How do you get a small protein to hold on to a surface where lysines sit among aromatic rings and scattered acids? Charged groups are comfortable in water and give it up reluctantly, while rings are happier covered. That is the problem at this site on an ACB (acyl-CoA-binding) domain-containing protein from the fungal group leotiomyceta.

Here is the target: MSAPESPEFSKALVEVKQLTKKPSNDDLLRLYALFKIGKGFEFKKSDEPSRFSFEARAKWKAWEAAYEEEGITDPAEAQKKYVELVEELKVKYEFDANKTPE

And here is our starting minibinder, 72 residues long: QPRIRFSPVMRRVFAALREGAEDDYELERITFRALREARSPEERALAERVLAYLDGEEYSKEPIIRRFLELQ

Predicted complex (target, then binder):
């Protein structure tokens, strides 16, 4: 179920860990959703998490919104959107190319 | 450093992670099983790191593999 990673997507996966300020929960959920679609995880095969798992439910709901409401179903499209989002976050949260990714 | 006796399913997770499992869905599924069957806090923590990697929260699998090797 893995999709091939574009070079830009692979770079963005590292760069998001080099932001100098912590992104908001909404931005983190968006990154998660685009990551899952971009990696080729199939939303239709996923199960809704227990209502007692707040973090897991929030992630799943973000994935559902990107897939079902926004219609982002193609891994290559999601990878492009992930890259675009990371570029925005680099401005919003400041970026340091010399920071060791965590 | 005490060595940890990994459950059979956790050994499957480690092998799949090292070999570059072709099916991330299956890796995720067996890792959830490994979490449920964890025999130690160290084993549970490793399973949680694999899940974080599969969710994009940890960008590299190499530190996870290194930790597996340290605990064997």
């Amino acid at each position: 179920m893995s999709a091939p990673e574009s070079p830009e997507f692979s770079k963005a996966l590292v760069e998001v860990k080099q932001l100098t300020k912590k992104p908001s929960n909404d931005d983190l959920l968006r990154l998660y959703a685009l990551f899952k679609i971009g990696k080729g995880f199939e939303f239709k095969k996923s199960d809704e998490p227990s209502r007692f798992s707040f973090e897991a439910r929030a992630k799943w709901k973000a994935w559902e919104a990107a897939y079902e409401e926004e219609g982002i179903t193609d891994p290559a499209e999601a990878q492009k959107k992930y890259v675009e989002l990371v570029e925005e976050l680099k401005v919003k949260y400041e970026f340091d190319a010399n920071k060791t990714p965590e | 450093q005490p060595r940890i006796r990994f459950s059979p399913v956790m050994r499957r997770v480690f092998a799949a992670l090292r070999e570059g499992a072709e099916d991330d869905y299956e890796l995720e599924r067996i890792t959830f099983r490994a979490l449920r069957e964890a025999r130690s806090p160290e084993e549970r923590a490793l399973a949680e790191r694999v899940l974080a990697y599969l969710d994009g929260e940890e960008y590299s699998k190499e530190p996870i593999i290194r930790r597996f090797l340290e605990l064997q």

The structures and outcomes are all computational, with each verdict coming from a prediction of the interface and none from an experiment.

At the start, the binder's second helix sets D24, Y25 and E28 against the target's S2, K45 and K36, respectively, near the ring of target F41. Its third helix brings L54 to that ring and D55 to target Y32, K36 and K59. In the following loop, binder E57 and Y59 reach target K17. Each mutant is made from the best design so far and compared with it.

We begin with E57L, which ranks far worse. The binder's glutamate forms a salt bridge with target K59 and a backbone hydrogen bond to K17, although it also lies near the like charge of target E55. Leucine removes that repulsion but gives up the bridge, and the binder can no longer be placed reliably. The acid seems worth more than it costs.

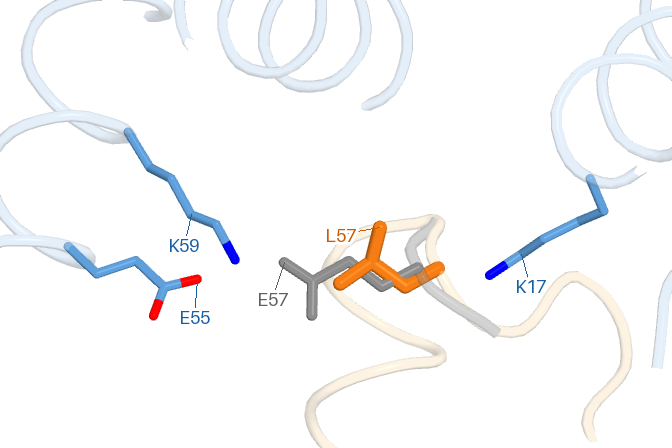
E57L near target K17, E55 and K59, with the old side chain gray, the new one orange and target residues blue. Throughout, dashed lines are the polar contacts of just the one model drawn; the text goes by what most predictions agree on, which may be fewer bonds.

Next come E22Q, D55L and Y59F together, and the predicted effect is strongly negative. Binder E22 only grazes the target's first residues, D55 pairs with target K36 and K59, and binder Y59 rests against target V14, K17 and P101. No dependable complex emerges. Losing the aspartate is a plausible cause, but we cannot separate the mutations.

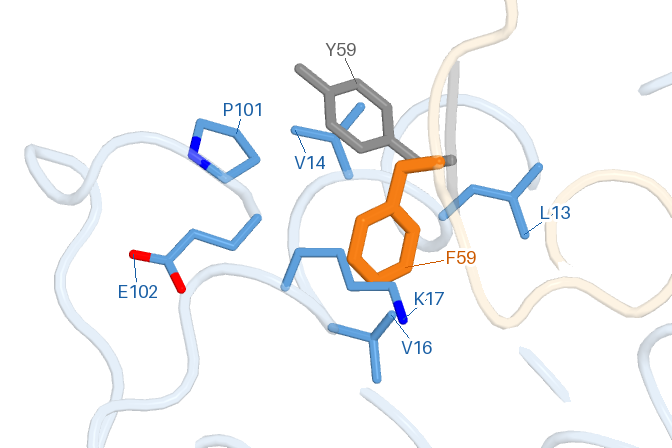
Y59F laid onto the earlier pose, with target L13, V14, K17 and P101.

E57H is predicted to bind far more weakly. Histidine can make hydrogen bonds, but it cannot supply the negative charge that pairs with target K59, and the placement is again uncertain. Polarity alone appears insufficient in this loop position.

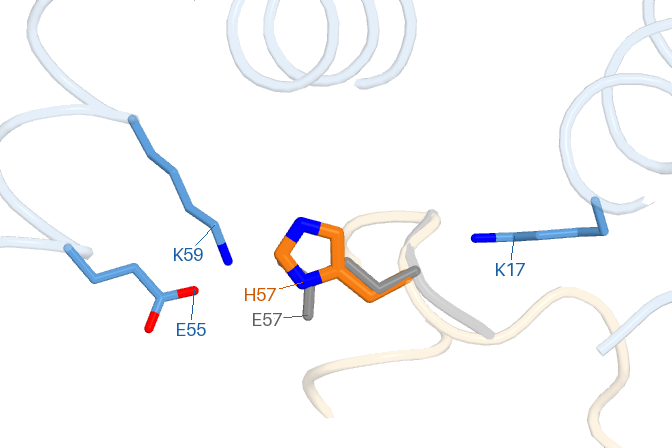
E57H laid onto the earlier pose, beside target K17, E55 and K59.

Now take L54E, D55M and G56Y, a mutant that ranks much worse. It puts a charge where leucine covers target F41, removes the acid serving target K36 and K59, and adds a ring where glycine skims target K17 and F35. Any of these could explain why the prediction finds no settled arrangement.

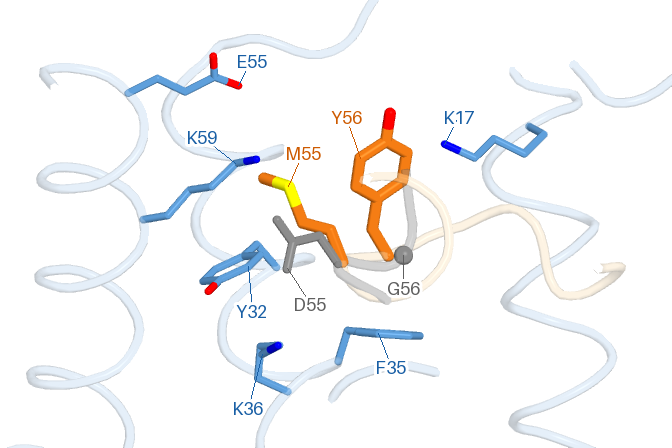
D55M and G56Y laid onto the earlier pose, among target K17, Y32, F35, K36 and K59.

The combination of D24V, D55E and E58R is predicted to be very harmful. Valine cannot make the side-chain hydrogen bond that aspartate can offer target S2, and arginine brings positive charge near target K17. Binder position 55 keeps its charge but grows longer, which might misalign its salt bridges. With no trustworthy structure, these remain guesses.

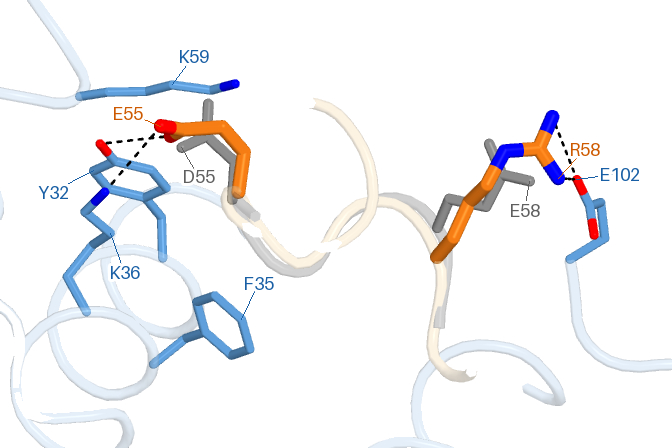
D55E and E58R, with target Y32, F35, K36, K59 and E102.

Y25E ranks far better. On the second helix, the tyrosine simply leans against target K45. The glutamate forms a salt bridge with that lysine, hydrogen-bonds to the backbone of target E42 and lies against F41. Engaging this target loop more fully apparently outweighs sitting near the negative side chain of E42. This becomes the best design so far.

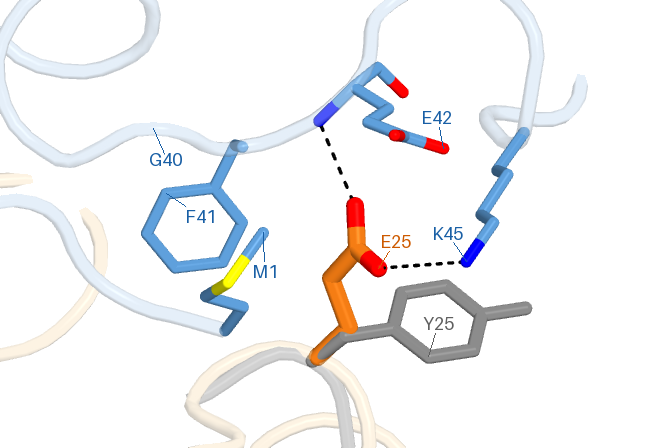
Y25E beside target G40, F41, E42 and K45.

For G56I, the predicted effect is sharply negative. The glycine, just past the third helix, makes only slight contact with target K17 and F35, and with isoleucine the binding geometry becomes unreliable. There may be no room for a branched side chain, or the loop may need backbone angles that suit glycine.

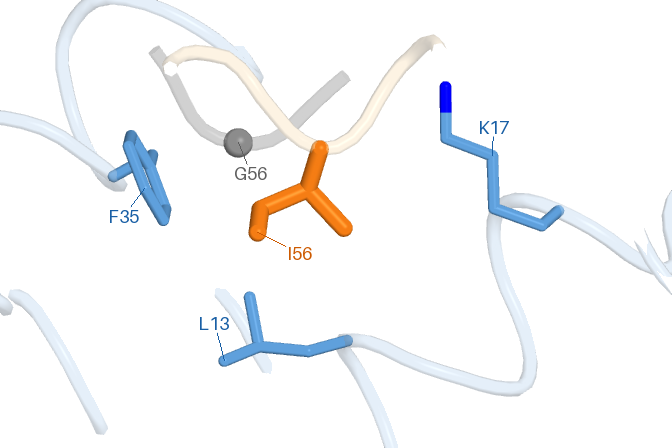
G56I near target L13, K17 and F35.

D24L is predicted to be helpful. In the best design so far, the aspartate contacts only target F41. Leucine keeps that contact and extends to M1, S2 and K39, so a hydrophobic side chain probably covers this patch more comfortably. Notice that binder E25 loses its contact with F41 and trades its salt bridge to K45 for simple packing, which suggests that bridge is dispensable. We carry D24L forward.

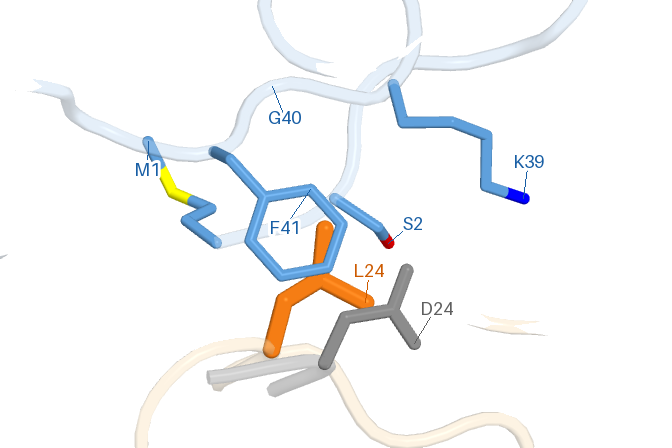
D24L among target M1, S2, K39, G40 and F41.

With D23E, E25M and D55F, the mutant ranks far worse. The binder shifts position, and its new E23 lies near the like charge of target E42. M25 touches target K45 and S46 but lacks the hydrogen bond to the E42 backbone. F55 only brushes target Y32 and K59, and the aspartate's salt bridges are gone. That loss is a likely contributor, though it is not isolated.

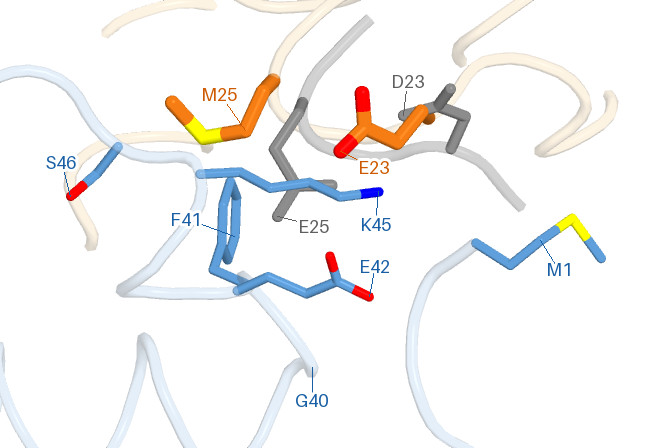
E25M and D23E, with target M1, F41, E42, K45 and S46.

D23T, E25L and E57D together are predicted to bind more tightly. T23, like the aspartate before it, hardly meets target M1. L25 gives up the hydrogen bond but lies along target F41, E42, K45 and S46. The shorter D57 keeps its backbone hydrogen bond to target K17, moves its salt bridge from K59 to K17 and escapes target E55.

Elsewhere, binder R29 gains a salt bridge with target D47 and a hydrogen bond to the K45 backbone, while binder Y53 hydrogen-bonds to target K39. Broader packing and better charge pairing could both help, so no single mutation gets the credit. All three enter the best design so far.

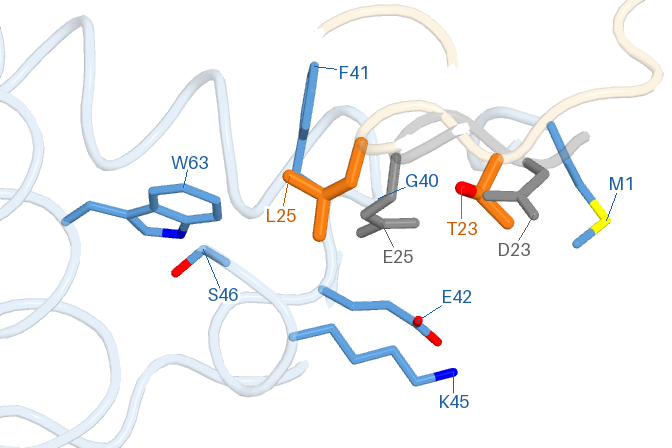
E25L and D23T, with target M1, F41, E42, K45, S46 and W63.

G56F ranks much worse. You might expect an aromatic ring to find a partner in target F35, which the glycine scarcely reaches, yet no convincing complex forms. As with isoleucine, crowding or a strained loop would account for it.

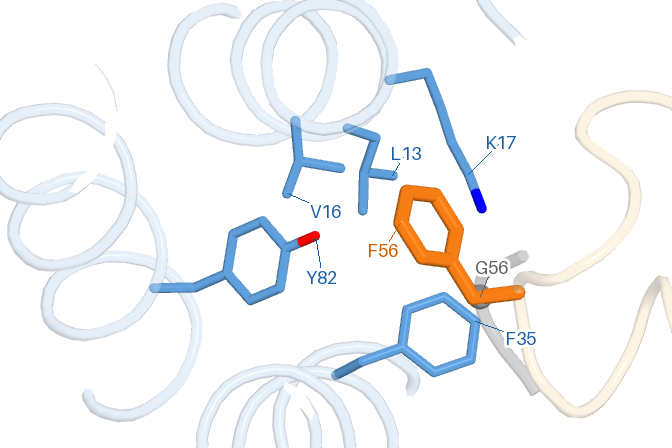
G56F near target L13, V16, K17, F35 and Y82.

G56W is predicted to be severely harmful. The still larger indole, introduced next to target K17 and F35, also leaves the binder's position unresolved. The light contact made by glycine does not seem to signal a pocket waiting to be filled.

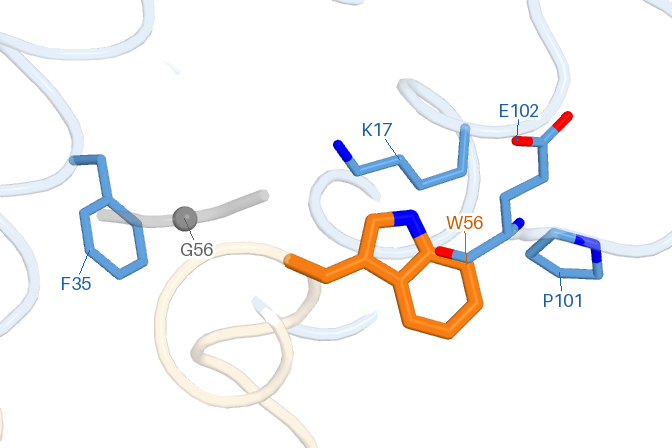
G56W laid onto the earlier pose, with target K17, F35, P101 and E102.

What about L54R? It is predicted to bind far more weakly. The leucine sits against target F41 while its backbone hydrogen-bonds to K36. Arginine puts a positive charge beside that ring and that lysine, and the prediction loses its hold on the complex. I infer that this position prefers a nonpolar side chain, which also fits the earlier mutant containing L54E.

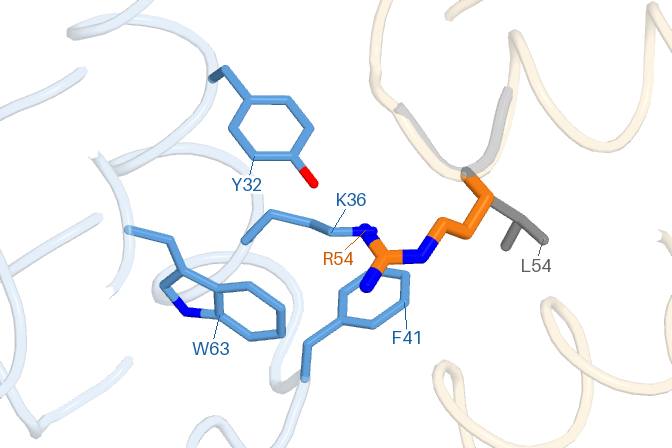
L54R laid onto the earlier pose, among target Y32, K36, F41 and W63.

Combining E28D, R29H and E58D has a large negative predicted effect. Each side chain gets shorter, so D28 may fall short of target K36 and H29 may fail to pair with target D47. Binder E58 has only marginal contact with target K17 to begin with. Without a credible structure, we cannot apportion the damage.

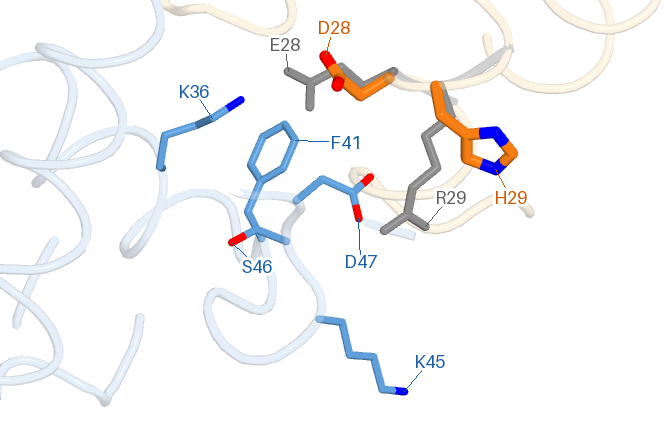
R29H and E28D laid onto the earlier pose, with target K36, F41, K45, S46 and D47.

G20A ranks far worse and yields no reliable placement. This loop glycine has only a glancing contact with target M1, so the contacts do not explain the result. Perhaps the turn leading into the second helix needs glycine's conformational freedom.

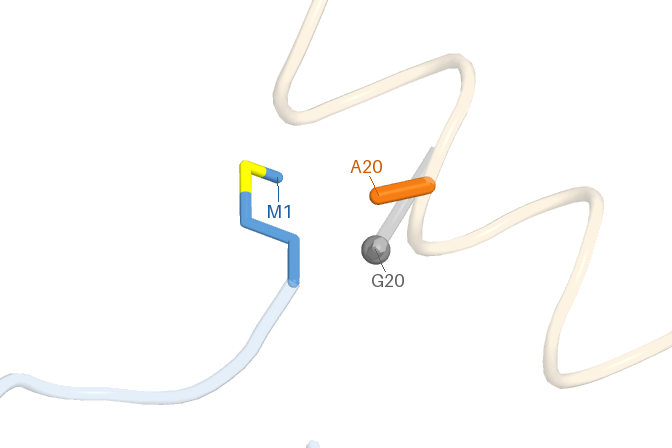
G20A laid onto the earlier pose, near target M1.

E28Q is predicted to be harmful. The binder stays in place, but its salt bridge with target K36 becomes a neutral hydrogen bond, and a new backbone hydrogen bond from binder G56 to target K17 does not compensate. Because glutamine is nearly the same shape as glutamate, the comparison points to the value of the charge.

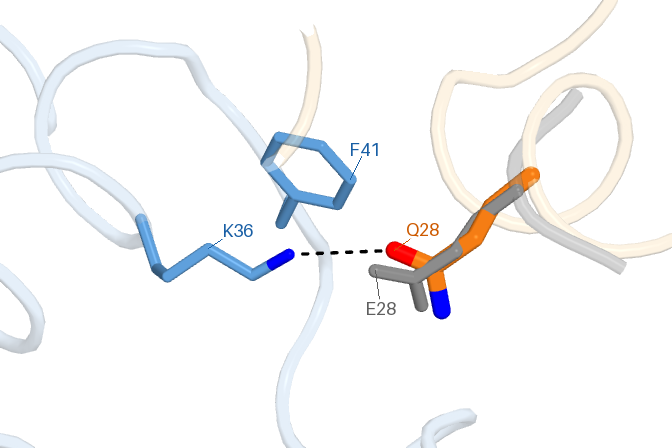
E28Q beside target K36 and F41.

The mutant carrying D55T, D57N and E58D ranks much worse. It neutralizes the acids that pair with target K36, K59 and K17, and shortens a peripheral one. The complex can no longer be modelled with confidence, plausibly because those lysines lose their partners together.

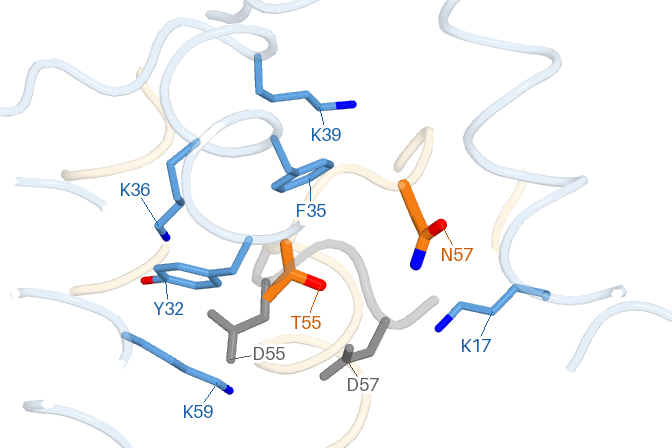
D55T and D57N laid onto the earlier pose, among target K17, Y32, F35, K36, K39 and K59.

The best design overall therefore differs from the start by D23T, D24L, Y25L and E57D. It ranks far better than the starting design, and its interface is predicted with confidence.

Here is its sequence: QPRIRFSPVMRRVFAALREGAETLLELERITFRALREARSPEERALAERVLAYLDGDEYSKEPIIRRFLELQ

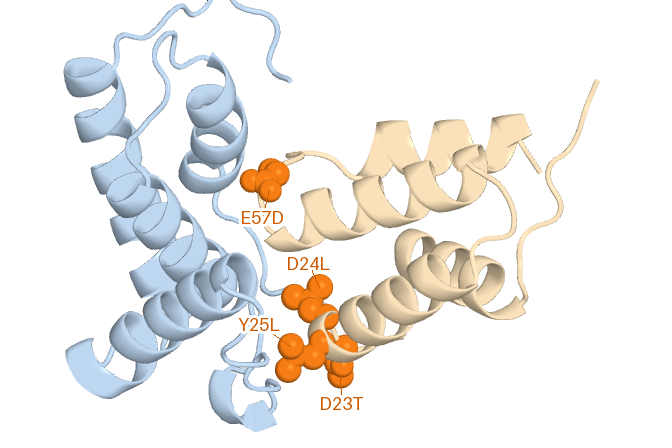
The final complex, with the target pale blue, the binder pale orange and side chains that differ from the start as orange spheres.

So what does this target want? The predictions favor nonpolar cover around its F41, supplied by binder L24, L25 and L54. Position 25 has some latitude, since glutamate also outranks tyrosine there. They favor acids facing the target's lysines: binder E28 for K36, D55 for K36 and K59, and D57 for K17. Every mutant that changes D55 ranks far worse, although none changes it alone.

Around that core, the modelled interface uses binder R29 to pair with target D47, Y53 to hydrogen-bond with target K39, and Y59 to cover target L13, V14 and P101. The backbone of binder E22 also hydrogen-bonds to that of target M1.

The predictions argue against neutralizing binder positions 28 or 57, putting a charge at 54, adding bulk at G56, or giving G20 even a methyl group. The design they favor covers the target's ring, pairs its lysines with acids and keeps those loop glycines.